The surface this nanobody covers is built mostly from loops, with a few helical residues and a little strand, and it mixes charged, polar and hydrophobic side chains. It belongs to a bacterial RapZ C-terminal domain-containing protein. Every structure and outcome here comes from computation, with no experiment behind it.

Target sequence: MQKLTLISFGFKYGIPNANYYFDVSFAKNPARESRWSLFDQPDNAMMDYVLSQPKVEDFINALLPMLDVIITLDDDARIALGCNAGRHRSAIIVEHVASKIRAKGIDVEVIHREWKK

Starting nanobody: EVQLVESGGRLVRTGGSLRLSCAASGLTSDNYLMSWFRQAPGKEREVVADIEINSGSDWHADFVKGRFTISRDNAKNTVYLQMNSLKPEDTAVYYCARYDLGDYRDTMHWGQGTQVTVSS

Folding the sequences together gives this model.
Amino acid sequence: MQKLTLISFGFKYGIPNANYYFDVSFAKNPARESRWSLFDQPDNAMMDYVLSQPKVEDFINALLPMLDVIITLDDDARIALGCNAGRHRSAIIVEHVASKIRAKGIDVEVIHREWKK
Amino acid sequence: EVQLVESGGRLVRTGGSLRLSCAASGLTSDNYLMSWFRQAPGKEREVVADIEINSGSDWHADFVKGRFTISRDNAKNTVYLQMNSLKPEDTAVYYCARYDLGDYRDTMHWGQGTQVTVSS
């Protein structure tokens, strides 16, 4: 069975082992806004802030077809998306991409490395 | 330009305590993160603790929880790392870093490091 593992991480905490890596630090950091802290869990407003950025939309639109190719190349590919702290931008993008891939019936494991327990 | 100067590193015995200081200069943004990293010989640099300057919210790596405490003195533009119950594996060069949130890209600024040595 085809399976993807999507990992969000912070470069400052070290790079995880994965097959593919993408740096999403080009996205504007929601923690620039006074309404949010770097340590806040993402809320719906923060997710909209990241996902509505045109550069993020363009990136996701390019990434999804690439993932369709990757699943033909590897039965169990690991894809890591990073930003500096790994708490907001990468985590939000990973969750959104995972939702899109799951809607196609593909098994996706999500690891938010900097959020955990 | 941001400049970070660490101080306070020295030789201490196992079980001892030490406080590191990081003096920061330069203004870049209203909100930023200060961090302590360490690098032991032959190992990759790893983050020890973070503090968000505006809110005071902090984070500590699991390997130092209960032993190390990051703190700030905004009037002096200084962050501290209080290190208690020191172990030989805490021996490393400790770096202060400032993570500024820029218009399009966030910027990391590093200090020069201060050596901490914990003797058996």

Numbering runs sequentially along each chain and follows no antibody scheme. Residues belong to the binder unless marked as the target's. Each mutant is made from, and compared with, the incumbent: the best design so far.

## Mutant 1

Q: How does E52->T in CDR2 fare?

A: E52->T underperforms in silico and is dropped. Threonine gives up glutamate's charge and reach, either of which may matter. Neither design is placed reliably on the target, so no particular lost contact can be blamed.

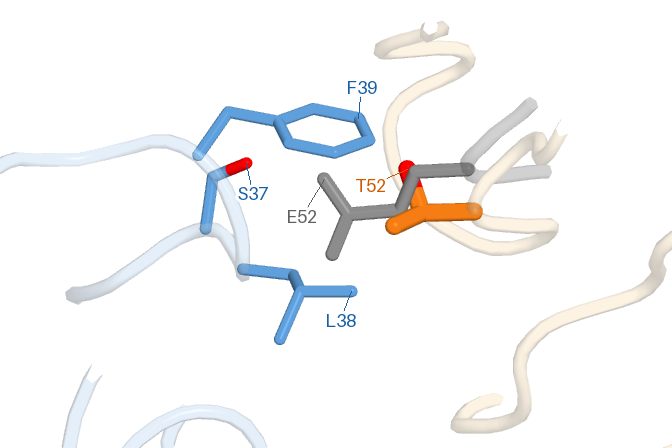
E52->T beside target S37, L38 and F39, with the old side chain gray, the new one orange and target residues blue. Each close-up shows one of several predicted models, with close polar atoms joined by dashes; the text follows the consensus of the predictions, so the two can differ.

## Mutant 2

Q: What does G102->S do in CDR3?

A: G102->S is predicted to be tolerated, ranking about level, and the incumbent stays. A small polar side chain seems to cost little here, though the binding geometry is uncertain before and after.

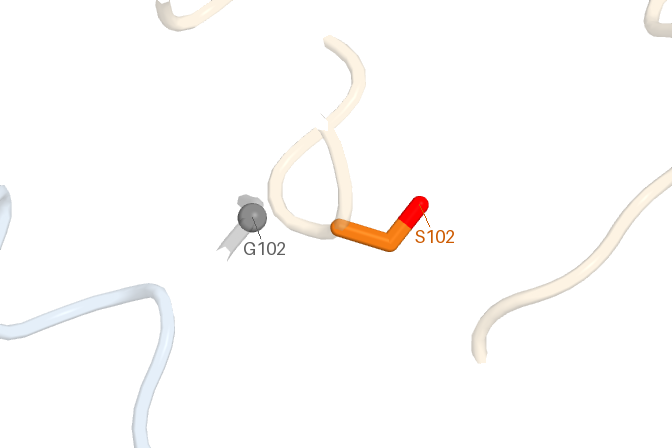
G102->S, with the old binder laid onto the new pose and no target residue near enough to draw.

## Mutant 3

Q: What follows from D50->S in CDR2?

A: D50->S comes out behind in the prediction. Serine can still hydrogen bond, but it is shorter and uncharged. The acid may therefore be useful, although neither model is firm enough to identify its partner.

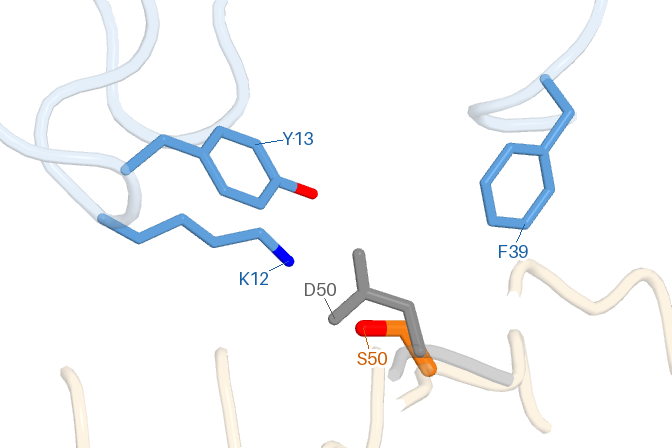
D50->S with target K12, Y13 and F39.

## Mutant 4

Q: How does D106->A in CDR3 compare with the incumbent?

A: D106->A is predicted to be damaging. Alanine's side chain can form neither salt bridges nor hydrogen bonds. Losing that ability is a plausible cause, but both placements are too doubtful to confirm it.

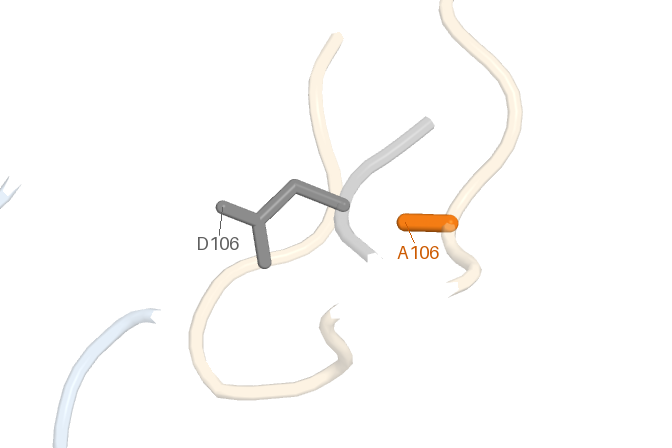
D106->A, with the old binder overlaid on the new pose and no target residue within drawing range.

## Mutant 5

Q: What is the effect of Y99->F/D103->L, both in CDR3?

A: Y99->F/D103->L underperforms in silico. One edit removes a hydroxyl and the other trades an acid for a hydrocarbon, leaving the loop less polar. With no dependable contacts and neither edit tested alone, the blame cannot be divided.

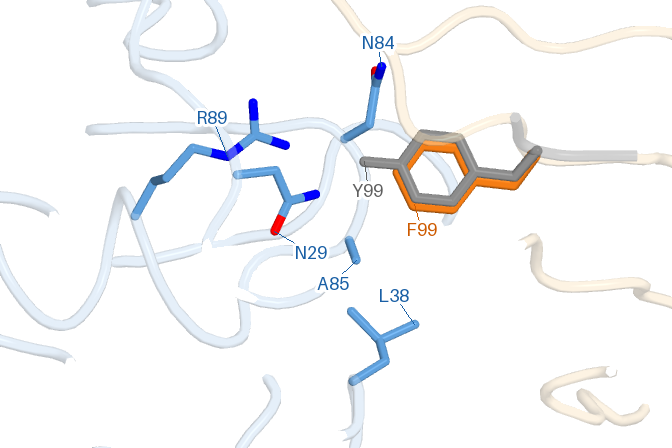
Y99->F among target N29, L38, N84, A85 and R89.

## Mutant 6

Q: Where does D58->L in CDR2 rank?

A: D58->L comes out about even in the prediction and is not carried forward. The aspartate's contacts are unresolved, and the leucine only grazes target F39, perhaps too lightly for its hydrophobicity to pay.

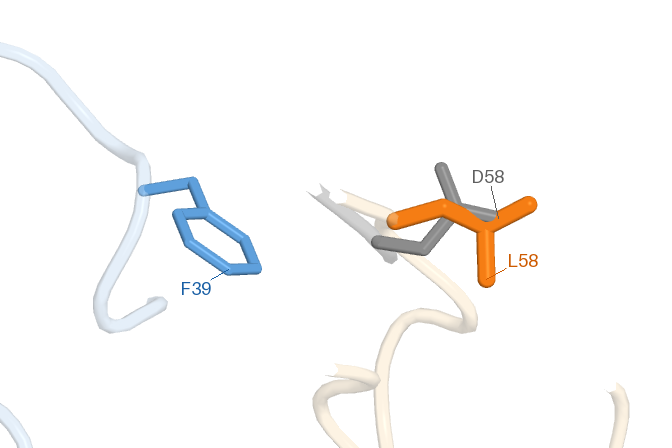
D58->L next to target F39.

## Mutant 7

Q: How does S35->L/G102->P, spanning CDR1 and CDR3, turn out?

A: S35->L/G102->P comes out behind in the prediction. Leucine puts bulk where a small hydroxyl group was, while proline restricts a flexible backbone. Either could be responsible, and the unsettled models cannot say which.

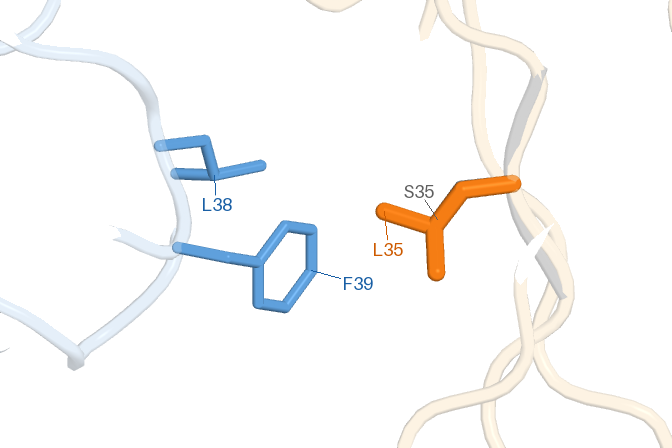
S35->L near target L38 and F39, with the old binder laid onto the new pose.

## Mutant 8

Q: What happens with D50->Q in CDR2?

A: D50->Q is predicted to be damaging. There are no trustworthy contacts to compare, but a shorter and a longer neutral residue have now both lost to aspartate. That suggests its charge, perhaps together with its length, matters.

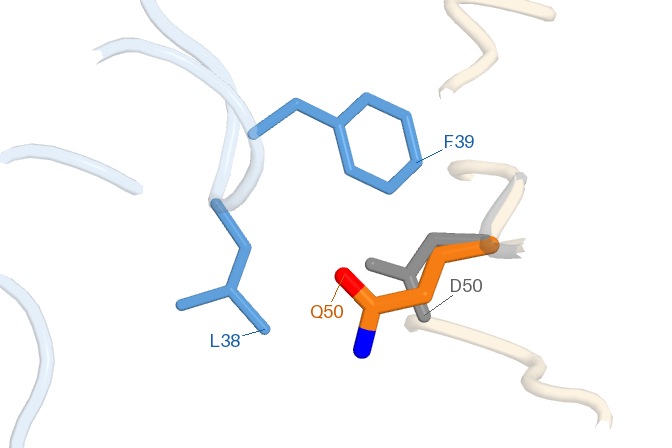
D50->Q near target L38 and F39, with the old binder superimposed on the new pose.

## Mutant 9

Q: How does CDR3 respond to D106->P?

A: D106->P underperforms in silico, with the binder's location still in doubt. Proline may distort the loop, but since alanine also falls behind, the simpler inference is that the carboxylate is missed.

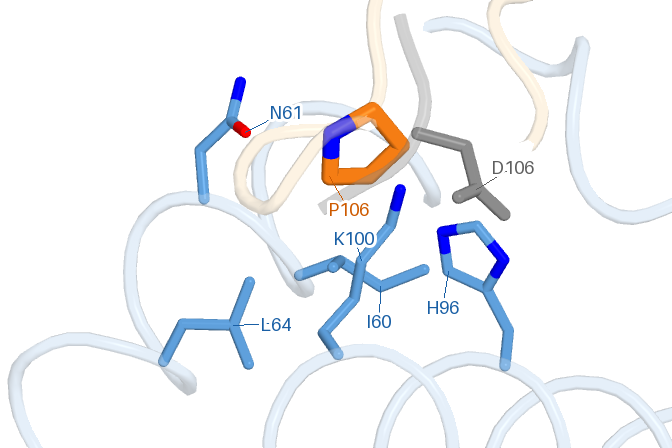
D106->P with target I60, N61, L64, H96 and K100, the old binder laid onto the new pose.

## Mutant 10

Q: What comes of the charge reversal E52->R in CDR2?

A: E52->R comes out behind in the prediction. Arginine is long where threonine was short, so reach alone seems insufficient. The position probably prefers glutamate's charge or shape, though neither model fixes its contacts.

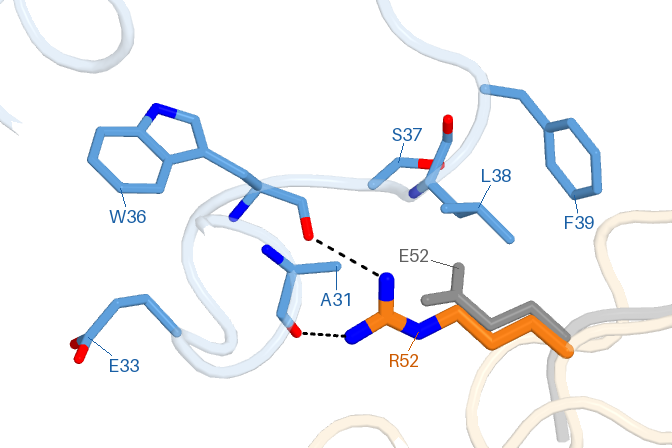
E52->R with target A31, E33, W36, S37, L38 and F39.

## Mutant 11

Q: How does W59->I in CDR2 perform?

A: W59->I is predicted to be tolerated but brings no clear gain, so tryptophan stays. A smaller hydrophobic residue may serve about as well, a tentative reading because neither design docks convincingly.

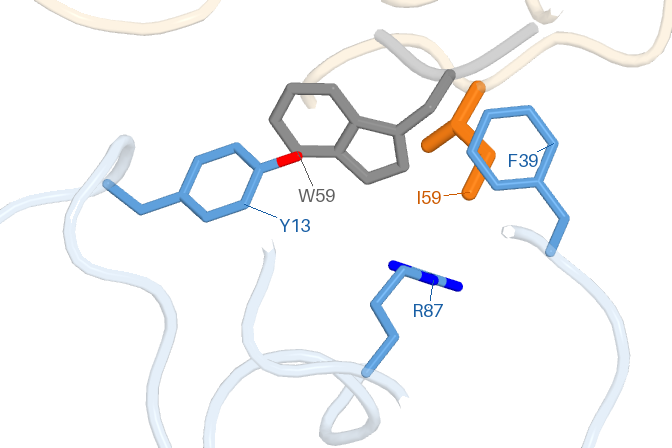
W59->I beside target Y13, F39 and R87.

## Mutant 12

Q: What does L33->M do in CDR1?

A: L33->M roughly ties with the incumbent in silico and is set aside. Methionine rests against target K12 and L38, whereas leucine's partners cannot be assigned in the starting design. Exchanging hydrophobic residues of similar size may simply change little.

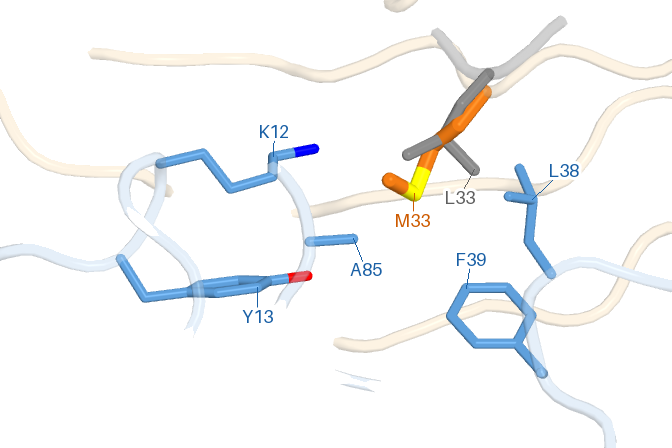
L33->M among target K12, Y13, L38, F39 and A85.

## Mutant 13

Q: What is the outcome of D103->P in CDR3?

A: D103->P is predicted to be damaging, and no reliable contacts explain why. Both mutants that replace D103 lose ground, which hints that the acid helps, although proline's rigidity here and the second edit in mutant 5 are other possible causes.

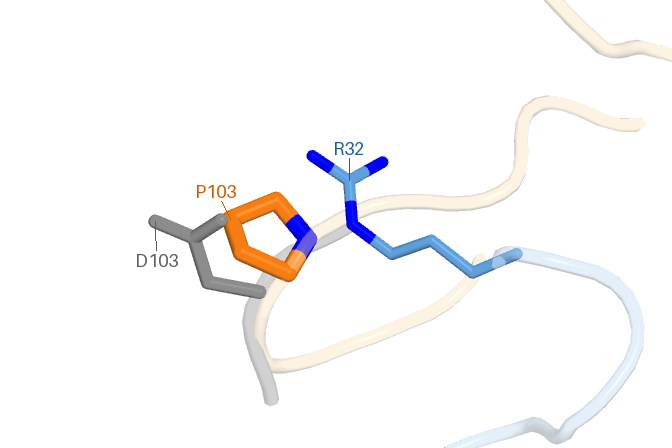
D103->P near target R32.

## Mutant 14

Q: How does S57->G in CDR2 compare?

A: S57->G outperforms the starting design in silico and becomes the incumbent. The binder, previously hard to place, now has a defined position in which G57 just brushes target F39. So slight a contact hardly explains the gain. Glycine may instead let CDR2 adopt a shape that seats its neighbours better.

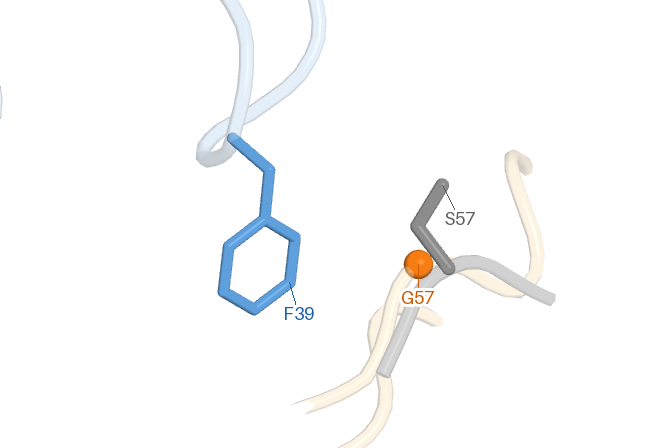
S57->G next to target F39.

## Mutant 15

Q: With G57 in place, what does L33->V in CDR1 do?

A: L33->V is predicted to be advantageous and is carried forward. Leucine lies against target L38 and F39, while valine keeps only the contact with target L38. Elsewhere, binder L101 gains packing against target R32. The shorter, branched side chain may let the surfaces settle together while remaining hydrophobic, a trimming that methionine did not offer.

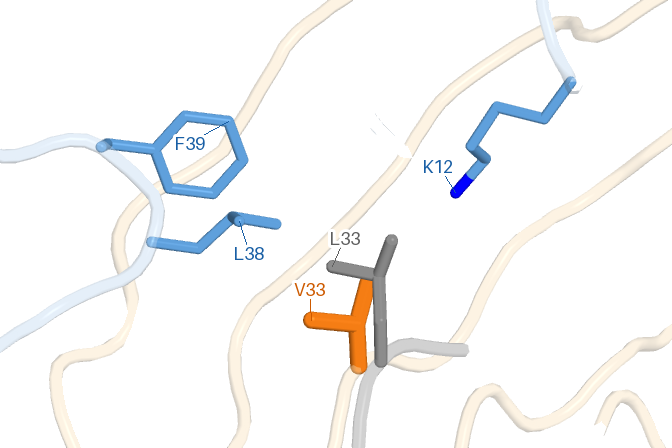
L33->V with target K12, L38 and F39.

## Mutant 16

Q: How does N31->K/D58->T, spanning CDR1 and CDR2, fare?

A: N31->K/D58->T comes out far ahead in the prediction, and both edits join the incumbent. Where N31 only skims target A31, K31 hydrogen bonds to the backbone of target A31 and W36 and lies along target R32. Lysine suits such a site, since its amine can reach backbone carbonyls while its hydrocarbon stem packs.

Position 58 stays in glancing contact with target F39. Elsewhere, D106 gains packing against target S25, and L101 loses its packing against target R32. The contacts point toward lysine as the larger contributor, but neither edit is tested alone, so the credit belongs to the pair.

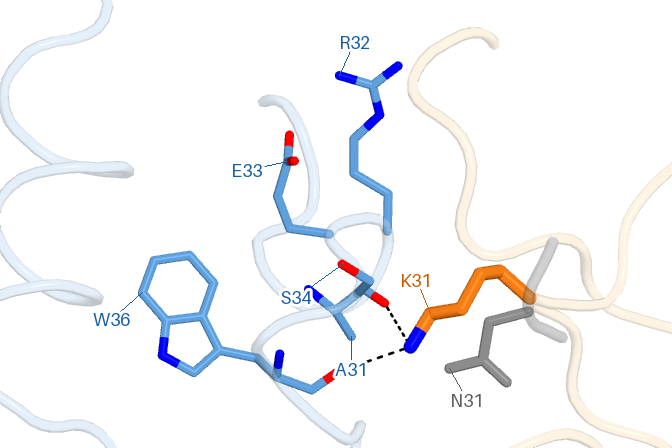
N31->K with target A31, R32, E33, S34 and W36.

## Mutant 17

Q: What follows from L101->H in CDR3?

A: L101->H comes out about level in the prediction, and leucine is retained. Leucine packs against target A31. Histidine keeps that contact, adds target R32 and L38, and hydrogen bonds to target N29, while binder R105 gains packing against target S25.

However, E52 loses its hydrogen bond to target S37 and its packing against target F39, and Y99 loses its hydrogen bond to target N29. The local gains appear to be cancelled by losses elsewhere.

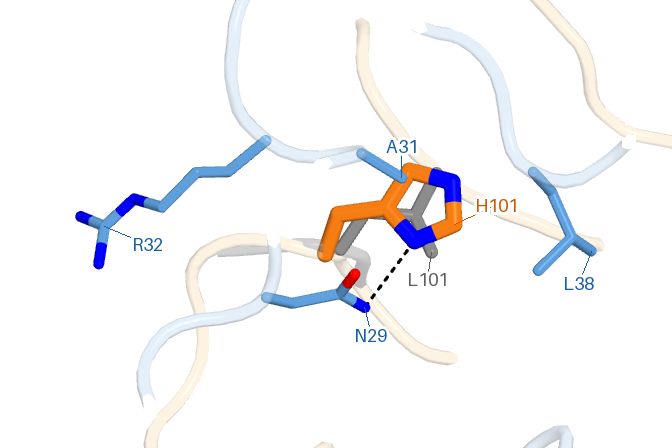
L101->H among target N29, A31, R32 and L38.

## What the target wants

The best design carries N31->K/L33->V/S57->G/D58->T. It far outperforms the start in silico, and its interface is modelled with confidence.

Its sequence: EVQLVESGGRLVRTGGSLRLSCAASGLTSDKYVMSWFRQAPGKEREVVADIEINSGGTWHADFVKGRFTISRDNAKNTVYLQMNSLKPEDTAVYYCARYDLGDYRDTMHWGQGTQVTVSS

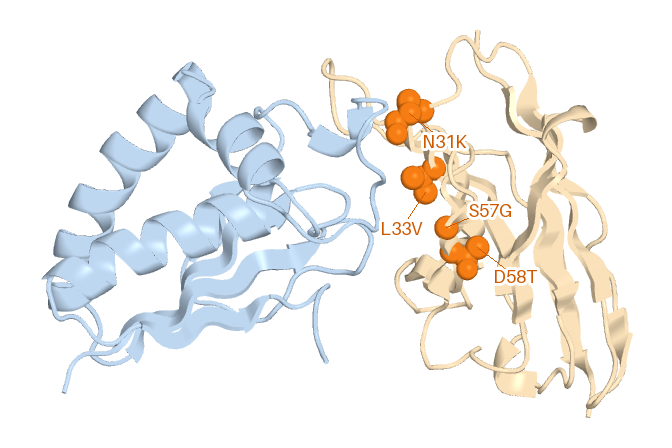
The whole final complex, with the target pale blue, the binder pale orange and side chains that differ from the start as orange spheres.

The predictions favor acids facing the target's basic residues. D50 forms a salt bridge with target K12 and hydrogen bonds to target Y13. D106 pairs with target R89 and hydrogen bonds to target S25 and the backbone of target N84.

They also favor well-placed hydrogen-bonding groups. E52 bonds to target S37 and the backbone of target L38, Y99 to target N29 and R89, and S35 to target K12. K31, introduced together with T58, reaches the backbone of target A31 and W36.

Hydrophobic side chains complete the modelled interface. Framework F37 and V47 lie against target K12, V47 and W59 meet target Y13, W59 also covers target F39, and L101 rests on target A31. A compact valine is preferred at 33 and glycine at 57.

The predictions argue against neutralizing the acids at 50, 52 and 106, reversing the charge at 52, or putting proline at 103 or 106. The case against leucine at 35 or 103, phenylalanine at 99 and proline at 102 is weaker, since each appears only in a pair. Extra contacts at one position need not improve predicted binding if others are lost in exchange.